The target is a DUF5082 domain-containing protein from Carnobacterium divergens.

Target sequence: MRFQTDAYKEKRDAYEKLKNKLASRVTQHQTALSSADEIYQKSKGSGFYSNNLDLPNKDADTTFRTLETELSTLFTTQKNDAASLQAASNKAIEKYNEYSDLYEAEKKNEADYKKEQEEKKRKEAEEKAKKK

Starting binder sequence: SREAFRKQFKFIVKFMKKILKKFAKLSKLRNDAKEIMREEEREEGEEEEEEEDEDDEPVPRLVDTRSRLRKLLRKLIKQV

In silico complex, binder last:
């Protein structure tokens, strides 16, 4: 009878490593993004994008507006990336738990089967000894 | 006034430089995490073709976006 105990253990161990490594990077990324976003929000609250900044020529005004747009897009893109990274981290945790449960259940099934086979052999030996 | 403008412009440039410095760290962390995501996809087994496909065009990277923003900032400083 074949048991998948070793296969499940390999998967559990692989996802354990993945979940630990990914959780660390995702947390650090979220912290760094929040720090950058705080600076960005302070710049906006200081009148950074208000009517009070009169640029000296049309070329400078065009460049500034492009810069504003690109910076806003960058934050949106990074926030979307952060959500994707968190989803991957959650998946690694779910997979780790899944294979951990499968491993423990299969390990028990394998042990139970081995005990059944040992008891069967013992009873067969006893029956042979009686027929003598 | 010209003096008020110069003070406000220096403040804006300072904030933009700080933000871009923060994104340098973010770029490294994002790249590390994406490599780990590729390991996770490989472990699932159903994403093998994605790893082997050398034909895919690279998606624009955060470092390229930062470089473009830095260039725009330098251009703005020169224009002002």
């Amino acid at each position: 009878m074949r048991f998948q105990t070793d296969a499940y253990k390999e998967k559990r161990d692989a996802y354990e490593k993945l979940k630990n490594k990914l959780a660390s990077r995702v947390t650090q990324h979220q912290t760094a993004l929040s720090s950058a976003d705080e600076i960005y929000q302070k710049s906006k609250g200081s009148g950074f994008y208000s009517n009070n900044l009169d640029l000296p020529n049309k070329d400078a005004d065009t460049t500034f507006r492009t810069l504003e747009t690109e910076l806003s897009t960058l934050f949106t893109t990074q926030k979307n990336d952060a959500a994707s990274l968190q989803a991957a981290s959650n998946k690694a945790i779910e997979k780790y738990n899944e294979y951990s449960d499968l491993y423990e259940a299969e390990k028990k099934n394998e042990a139970d089967y081995k005990k059944e086979q040992e008891e069967k052999k013992r009873k067969e030996a006893e029956e042979k000894a009686k027929k003598k | 006034s010209r003096e008020a403008f110069r003070k406000q412009f220096k403040f804006i440039v300072k904030f933009m430089k700080k933000i871009l410095k923060k994104f340098a760290k973010l770029s490294k962390l994002r790249n590390d995490a994406k490599e780990i995501m590729r390991e996770e996809e490989r472990e699932e087994g159903e994403e093998e073709e994605e790893e082997e496909d050398e034909d895919d065009e690279p998606v624009p990277r955060l470092v390229d976006t930062r470089s473009r923003l830095r260039k725009l900032l330098r251009k703005l400083i020169k224009q002002v």

All structures and outcomes here come from computer predictions, not laboratory measurements.

## Variant 1: F15R/F23Y/E43D

Binder Phe15 rests on target Ile39, Lys42 and Ser43, and binder Phe23 on target Leu74, Phe75 and Gln78. Binder Glu43 salt-bridges target Lys11 and lies along Ala14, Tyr15 and Leu18.

Per the model, binding moves downward from the starting design, which is kept. Arg15 adds hydrogen bonds, but Tyr23 loses target Phe75 and the shorter Asp43 hardly reaches Lys11. Lost packing may outweigh the polar gains.

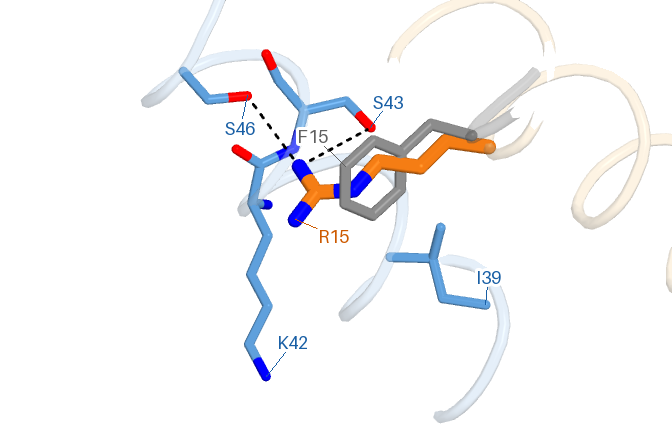
F15R beside target Ile39, Lys42, Ser43 and Ser46, with the old side chain gray, the new one orange and target residues blue. Here and below, any dashes link polar atoms that lie close in one sampled model; the text goes by what most predictions agree on, which may be fewer bonds.

## Variant 2: F5A/K22N/L72S

Binder Phe5 covers the target loop from Leu53 to Pro56, Lys22 hydrogen-bonds to target Ser35, and Leu72 touches target Thr66 and Leu67.

Predicted binding is greatly diminished. Ala5 keeps only target Asp54, Asn22 loses its hydrogen bond, and Ser72 trades target Thr66 for a hydrogen bond to Glu70. All three side chains shrink, probably leaving too little surface buried.

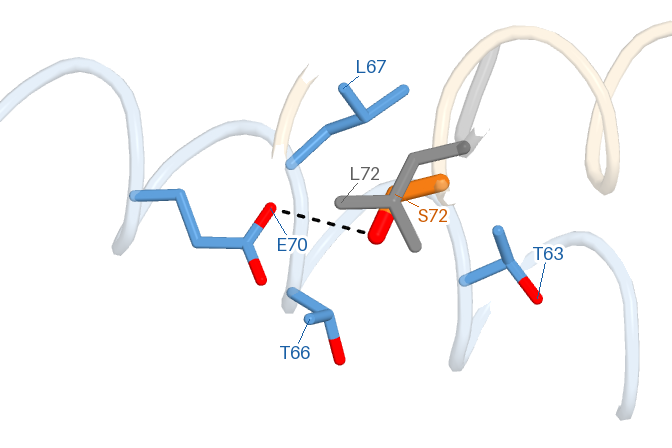
L72S with target Thr63, Thr66, Leu67 and Glu70.

## Variant 3: F5N/L29Y/L69Y

Binder Phe5 covers the target loop, Leu29 meets target Gln28 and His29, and Leu69 sits among target Leu67, Glu70, Leu71 and Leu74.

The variant brings a predicted affinity loss. Tyr29 keeps its partners, Tyr69 loses target Glu70, and Asn5 touches only target Asp54. Both replacements of Phe5 uncover the loop, suggesting that a broad ring helps there, though neither is tested alone.

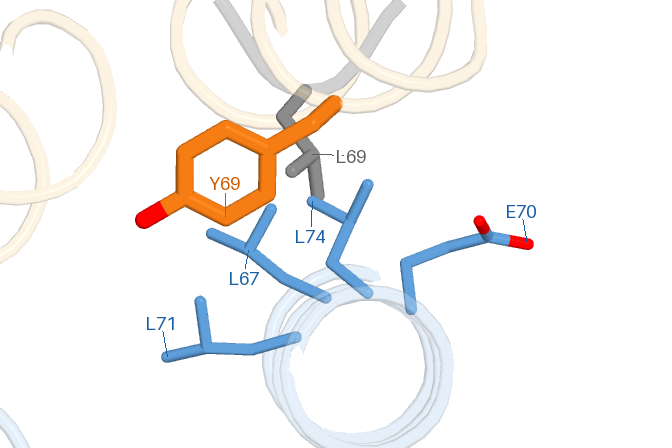
L69Y with target Leu67, Glu70, Leu71 and Leu74.

## Variant 4: R6K/L26T

Binder Arg6 has no stable target contact, while Leu26 lies against target His29, Ala32 and Leu33.

Modelled binding moves upward, and this becomes the best design so far, with both swaps carried forward. Lys6 stays off the target. Thr26 keeps leucine's partners and adds a hydrogen bond to target Gln78, making it the likelier contributor: threonine offers both a methyl for packing and a hydroxyl. Some other contacts also shift.

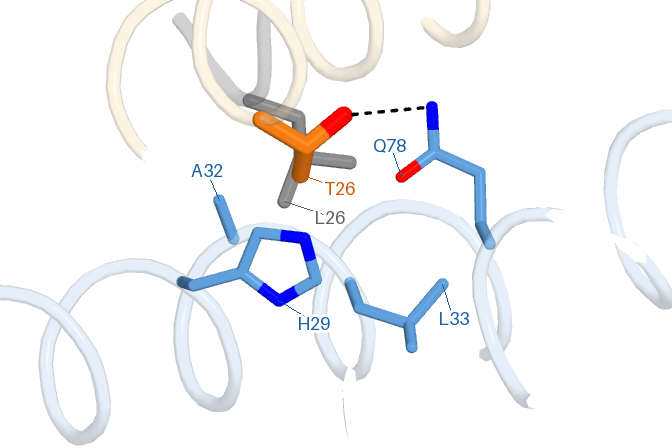
L26T with target His29, Ala32, Leu33 and Gln78.

## Variant 5: E43L/K75R

In the best design so far, binder Glu43 no longer holds a stable contact, and Lys75 touches target Thr63.

Predicted binding is essentially unaffected, so neither swap is kept. Leu43 lies against target Lys11, Ala14 and Tyr15, with a backbone hydrogen bond to Lys11, and Arg75 keeps Thr63. Extra contacts need not improve a prediction.

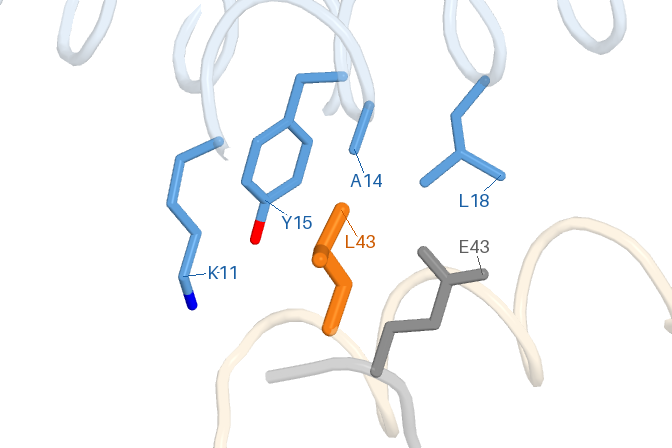
E43L with target Lys11, Ala14, Tyr15 and Leu18, the old binder overlaid on the new pose.

## Variant 6: F23L/E40L/R68K

Binder Phe23 touches target Ala36, Leu74, Phe75 and Gln78. Binder Glu40 and Arg68 salt-bridge target Lys21 and Glu70, respectively.

Predicted affinity is roughly at parity, and nothing is carried forward. Leu23 loses only target Gln78, Leu40 exchanges its salt bridge for target Tyr15, Ala88 and Ala92, and Lys68 still pairs with Glu70. The swaps may each be tolerated, or may offset one another.

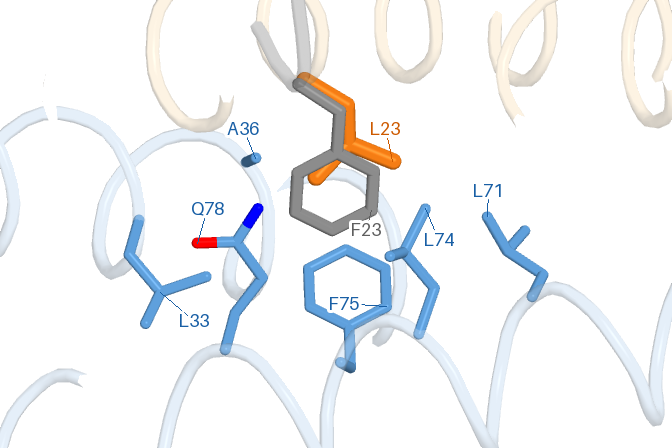
F23L with target Leu33, Ala36, Leu71, Leu74, Phe75 and Gln78.

## Variant 7: M16A/F23L/E44T

Binder Met16 touches target Leu67, Phe23 occupies the patch around target Phe75, and Glu44 grazes target Lys11, Ala14 and Tyr15.

Per the model, binding moves sharply downward. Ala16 has no stable partner, Leu23 again loses target Gln78, and Thr44 gains target Tyr15 and a backbone hydrogen bond to Lys11. Shrinking two hydrophobic residues together may be costly, but the contacts hardly explain so large a drop.

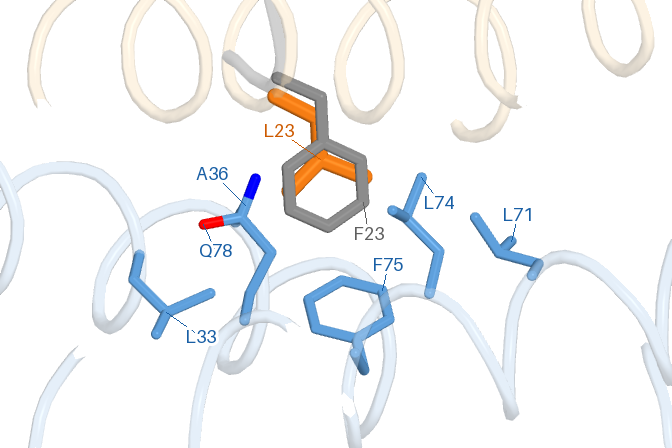
F23L with target Leu33, Ala36, Leu71, Leu74, Phe75 and Gln78.

## Variant 8: Q8R/E43L/K75R

Binder Gln8 lies against target Phe48 and Leu53, Glu43 lacks a stable partner, and Lys75 touches target Thr63.

Computed binding is about unchanged, and the swaps are dropped. Arg8 only skims the target loop, while Leu43 and Arg75 behave much as in variant 5. That variant differs only by Q8R, so glutamine's contacts appear to matter little.

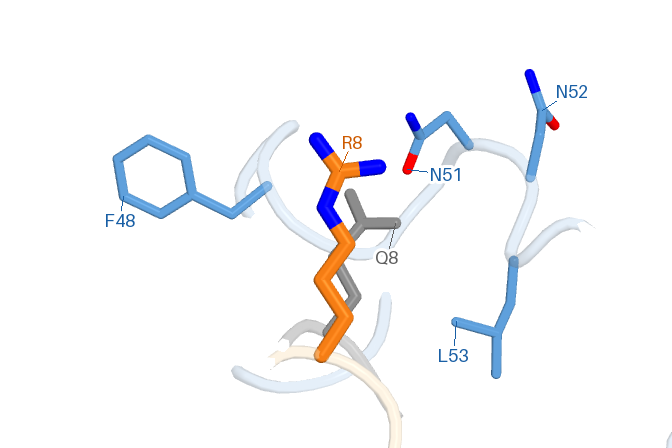
Q8R with target Phe48, Asn51, Asn52 and Leu53.

## Variant 9: F23H/A33L/Q79F

Binder Phe23 sits against target Leu74 and Phe75, and Ala33 grazes target Leu22, Arg25 and Leu85. Binder Gln79 hydrogen-bonds to target Thr63 and, through the backbone, Asn57.

The predicted affinity loss is large. The model cannot place this binder reliably, so its contacts are unknown. Polar histidine in a greasy patch, crowding by Leu33 and the loss of glutamine's hydrogen bonding are all plausible causes.

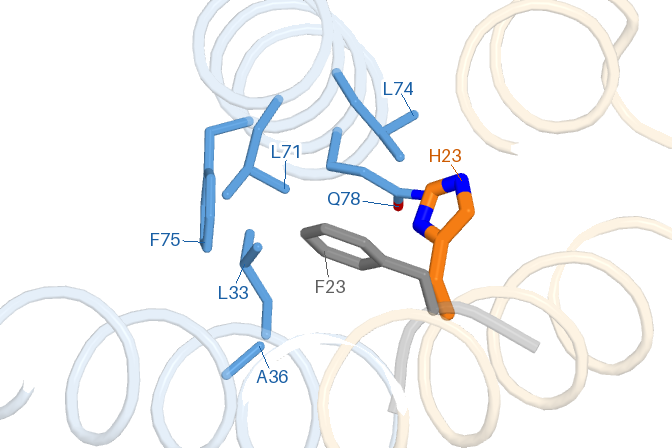
F23H with target Leu33, Ala36, Leu71, Leu74, Phe75 and Gln78, the variant overlaid on the earlier design's pose.

## Variant 10: D32E/R68K

Binder Asp32 just brushes target Arg25, and Arg68 salt-bridges target Glu70.

Modelled binding moves neither up nor down appreciably, so neither swap stays. The longer Glu32 forms a salt bridge with Arg25, and Lys68 preserves the one with Glu70. Surface charge pairs often add little because water competes for both partners, which may apply here.

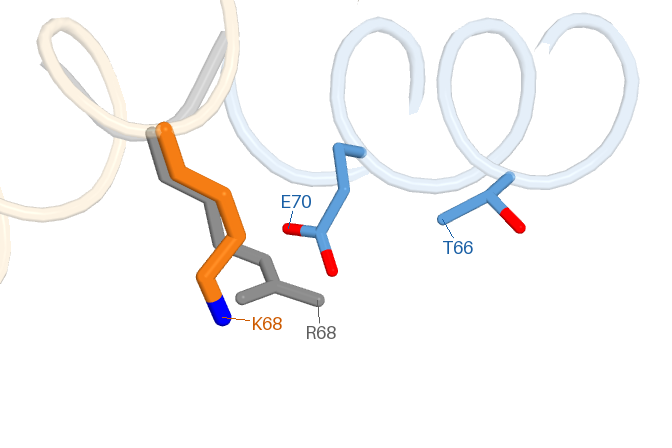
R68K with target Thr66 and Glu70.

## Variant 11: I12V/F23L

Binder Ile12 nestles against target Phe48 and Leu53, and Phe23 against target Ala36, Leu74, Phe75 and Gln78.

Predicted binding is diminished. Val12, one carbon shorter, scarcely reaches its neighbours, and Leu23 loses target Gln78. Because F23L appears without a net penalty in variant 6, suspicion falls on valine, though that comparison involves other swaps.

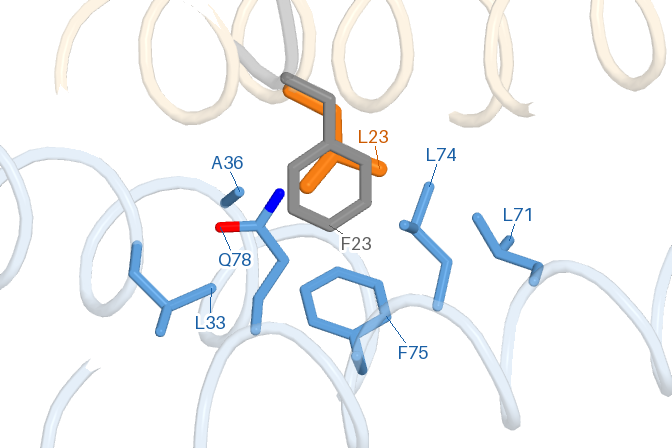
F23L with target Leu33, Ala36, Leu71, Leu74, Phe75 and Gln78.

## Variant 12: Q8E/K22P/Q79K

Binder Gln8 touches target Phe48 and Leu53, Lys22 hydrogen-bonds to target Ser35, and Gln79 to target Thr63.

The result is a large predicted affinity loss. Glu8 keeps only Leu53, and Lys79 trades the Thr63 bond for a salt bridge with target Asp59. Pro22 loses Ser35, and nearby binder Thr26 loses target Ala32 and Leu33. Proline lacks a backbone NH and may distort the binder's first helix.

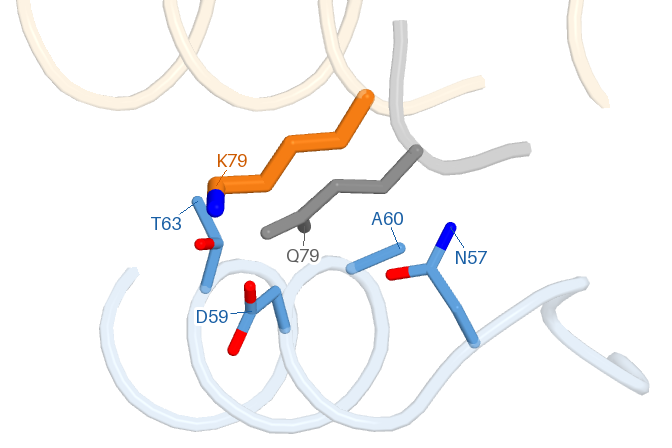
Q79K with target Asn57, Asp59, Ala60 and Thr63.

## Variant 13: K22R/I36V/M37L

Binder Lys22 meets target Ser35 and Ala36, Ile36 meets target Lys21, Leu22 and Arg25, and Met37 meets target Leu22 and Ala88.

Per the model, binding falls steeply, although the swaps look conservative. Arg22 keeps its hydrogen bond and adds target Ile39, and Leu37 keeps its partners. Val36 exchanges all of isoleucine's for target Leu18, making it the leading suspect, though every variant that replaces Lys22 also fares much worse.

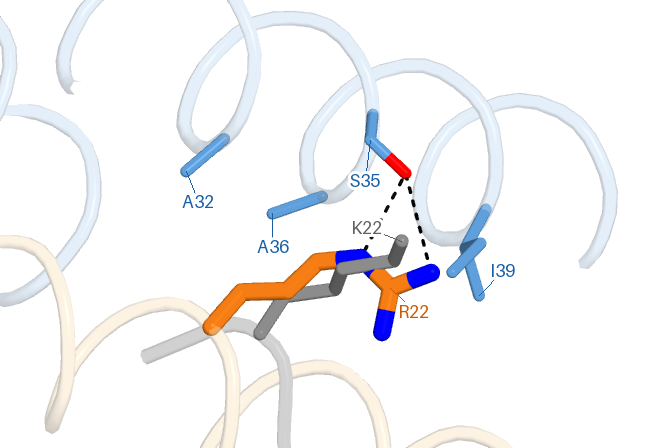
K22R with target Ala32, Ser35, Ala36 and Ile39.

## Variant 14: R30E/R68F

Binder Arg30 and Arg68 salt-bridge target Asp81 and Glu70, respectively.

Computed binding is weakened. Glu30 puts negative charge beside Asp81, and Phe68 touches Glu70 without pairing with its charge. Since lysine is tolerated at binder position 68, positive charge probably matters more there than arginine itself, although repulsion at position 30 could explain the whole loss.

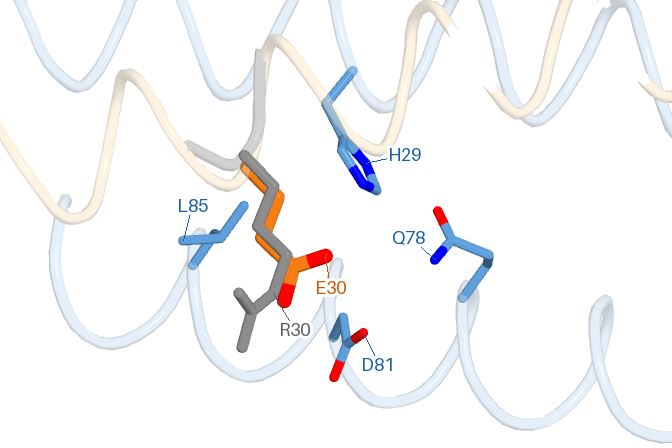
R30E with target His29, Gln78, Asp81 and Leu85.

## Variant 15: F23L/L69A

Binder Phe23 touches target Ala36, Leu74, Phe75 and Gln78, while Leu69 fits among target Leu67, Glu70, Leu71 and Leu74.

The variant gives a predicted affinity loss. Leu23 retains only Leu74 and Phe75, and Ala69 makes only glancing contact. Variant 3, with tyrosine there, also loses ground, hinting that leucine is the size this patch suits.

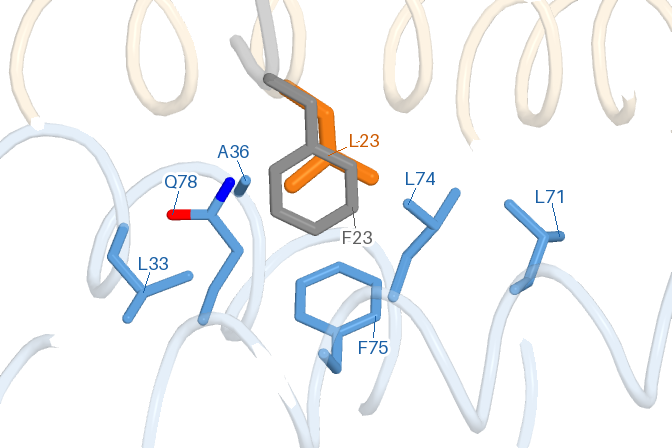
F23L with target Leu33, Ala36, Leu71, Leu74, Phe75 and Gln78.

## Variant 16: M16A/S27I/E43L

Binder Met16 touches target Leu67, Ser27 grazes target Gln78, and Glu43 has no stable partner.

Modelled binding moves upward, and all three swaps are kept. Ala16 loses Leu67, Ile27 still only grazes Gln78, and Leu43 gains target Ala14, Tyr15 and a backbone hydrogen bond to Lys11. Elsewhere, binder Glu39 salt-bridges target Lys21. Yet E43L accompanies no gain in variants 5 and 8, and M16A accompanies a large loss in variant 7, so the contacts leave the cause unresolved.

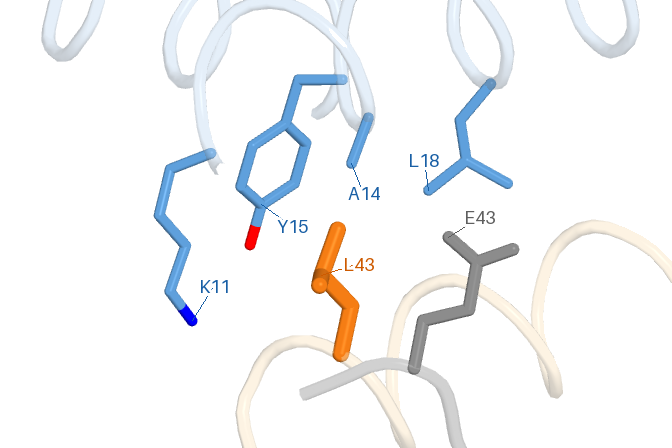
E43L with target Lys11, Ala14, Tyr15 and Leu18, the old binder overlaid on the new pose.

## The final design

Variant 16 is the best overall. It carries R6K/M16A/L26T/S27I/E43L, has a confidently modelled interface and is predicted to bind better than the start.

Final binder sequence: SREAFKKQFKFIVKFAKKILKKFAKTIKLRNDAKEIMREEERLEGEEEEEEEDEDDEPVPRLVDTRSRLRKLLRKLIKQV

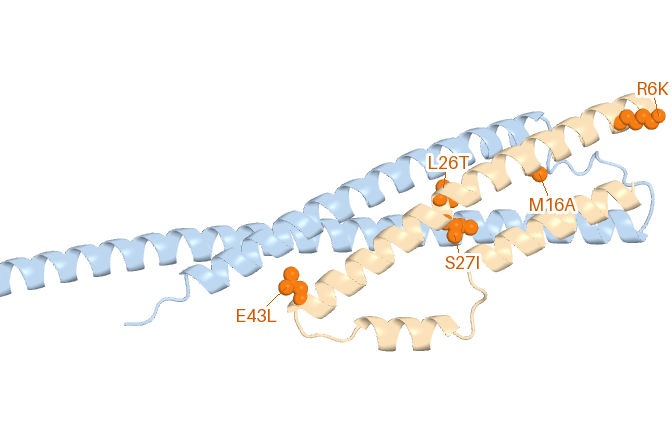
The final complex, with the target pale blue, the binder pale orange and side chains that differ from the start as orange spheres.

## What this target wants

The predictions favor full-sized hydrophobic side chains along the binder's first and third helices, though every variant combines swaps, so individual roles are inferred. Binder Phe5 and Ile12 cover the target loop around Leu53, Phe23 and Leu69 meet target Leu71 and Leu74, and Ile36 meets target Leu22. Binder Phe15, Ile19, Leu72 and Leu76 extend this packing, with Ile19 and Leu76 never varied. Binder position 16 can be small, and position 43 accepts leucine.

Among polar residues, the predictions favor binder Thr26 by target Gln78, Lys22 by target Ser35 and Gln79 by target Thr63, plus positive charges at binder positions 30 and 68 facing target Asp81 and Glu70. They argue against trimming the hydrophobic anchors, even from isoleucine to valine, and against polar rings at position 23, proline within the first helix and negative charge beside target Asp81.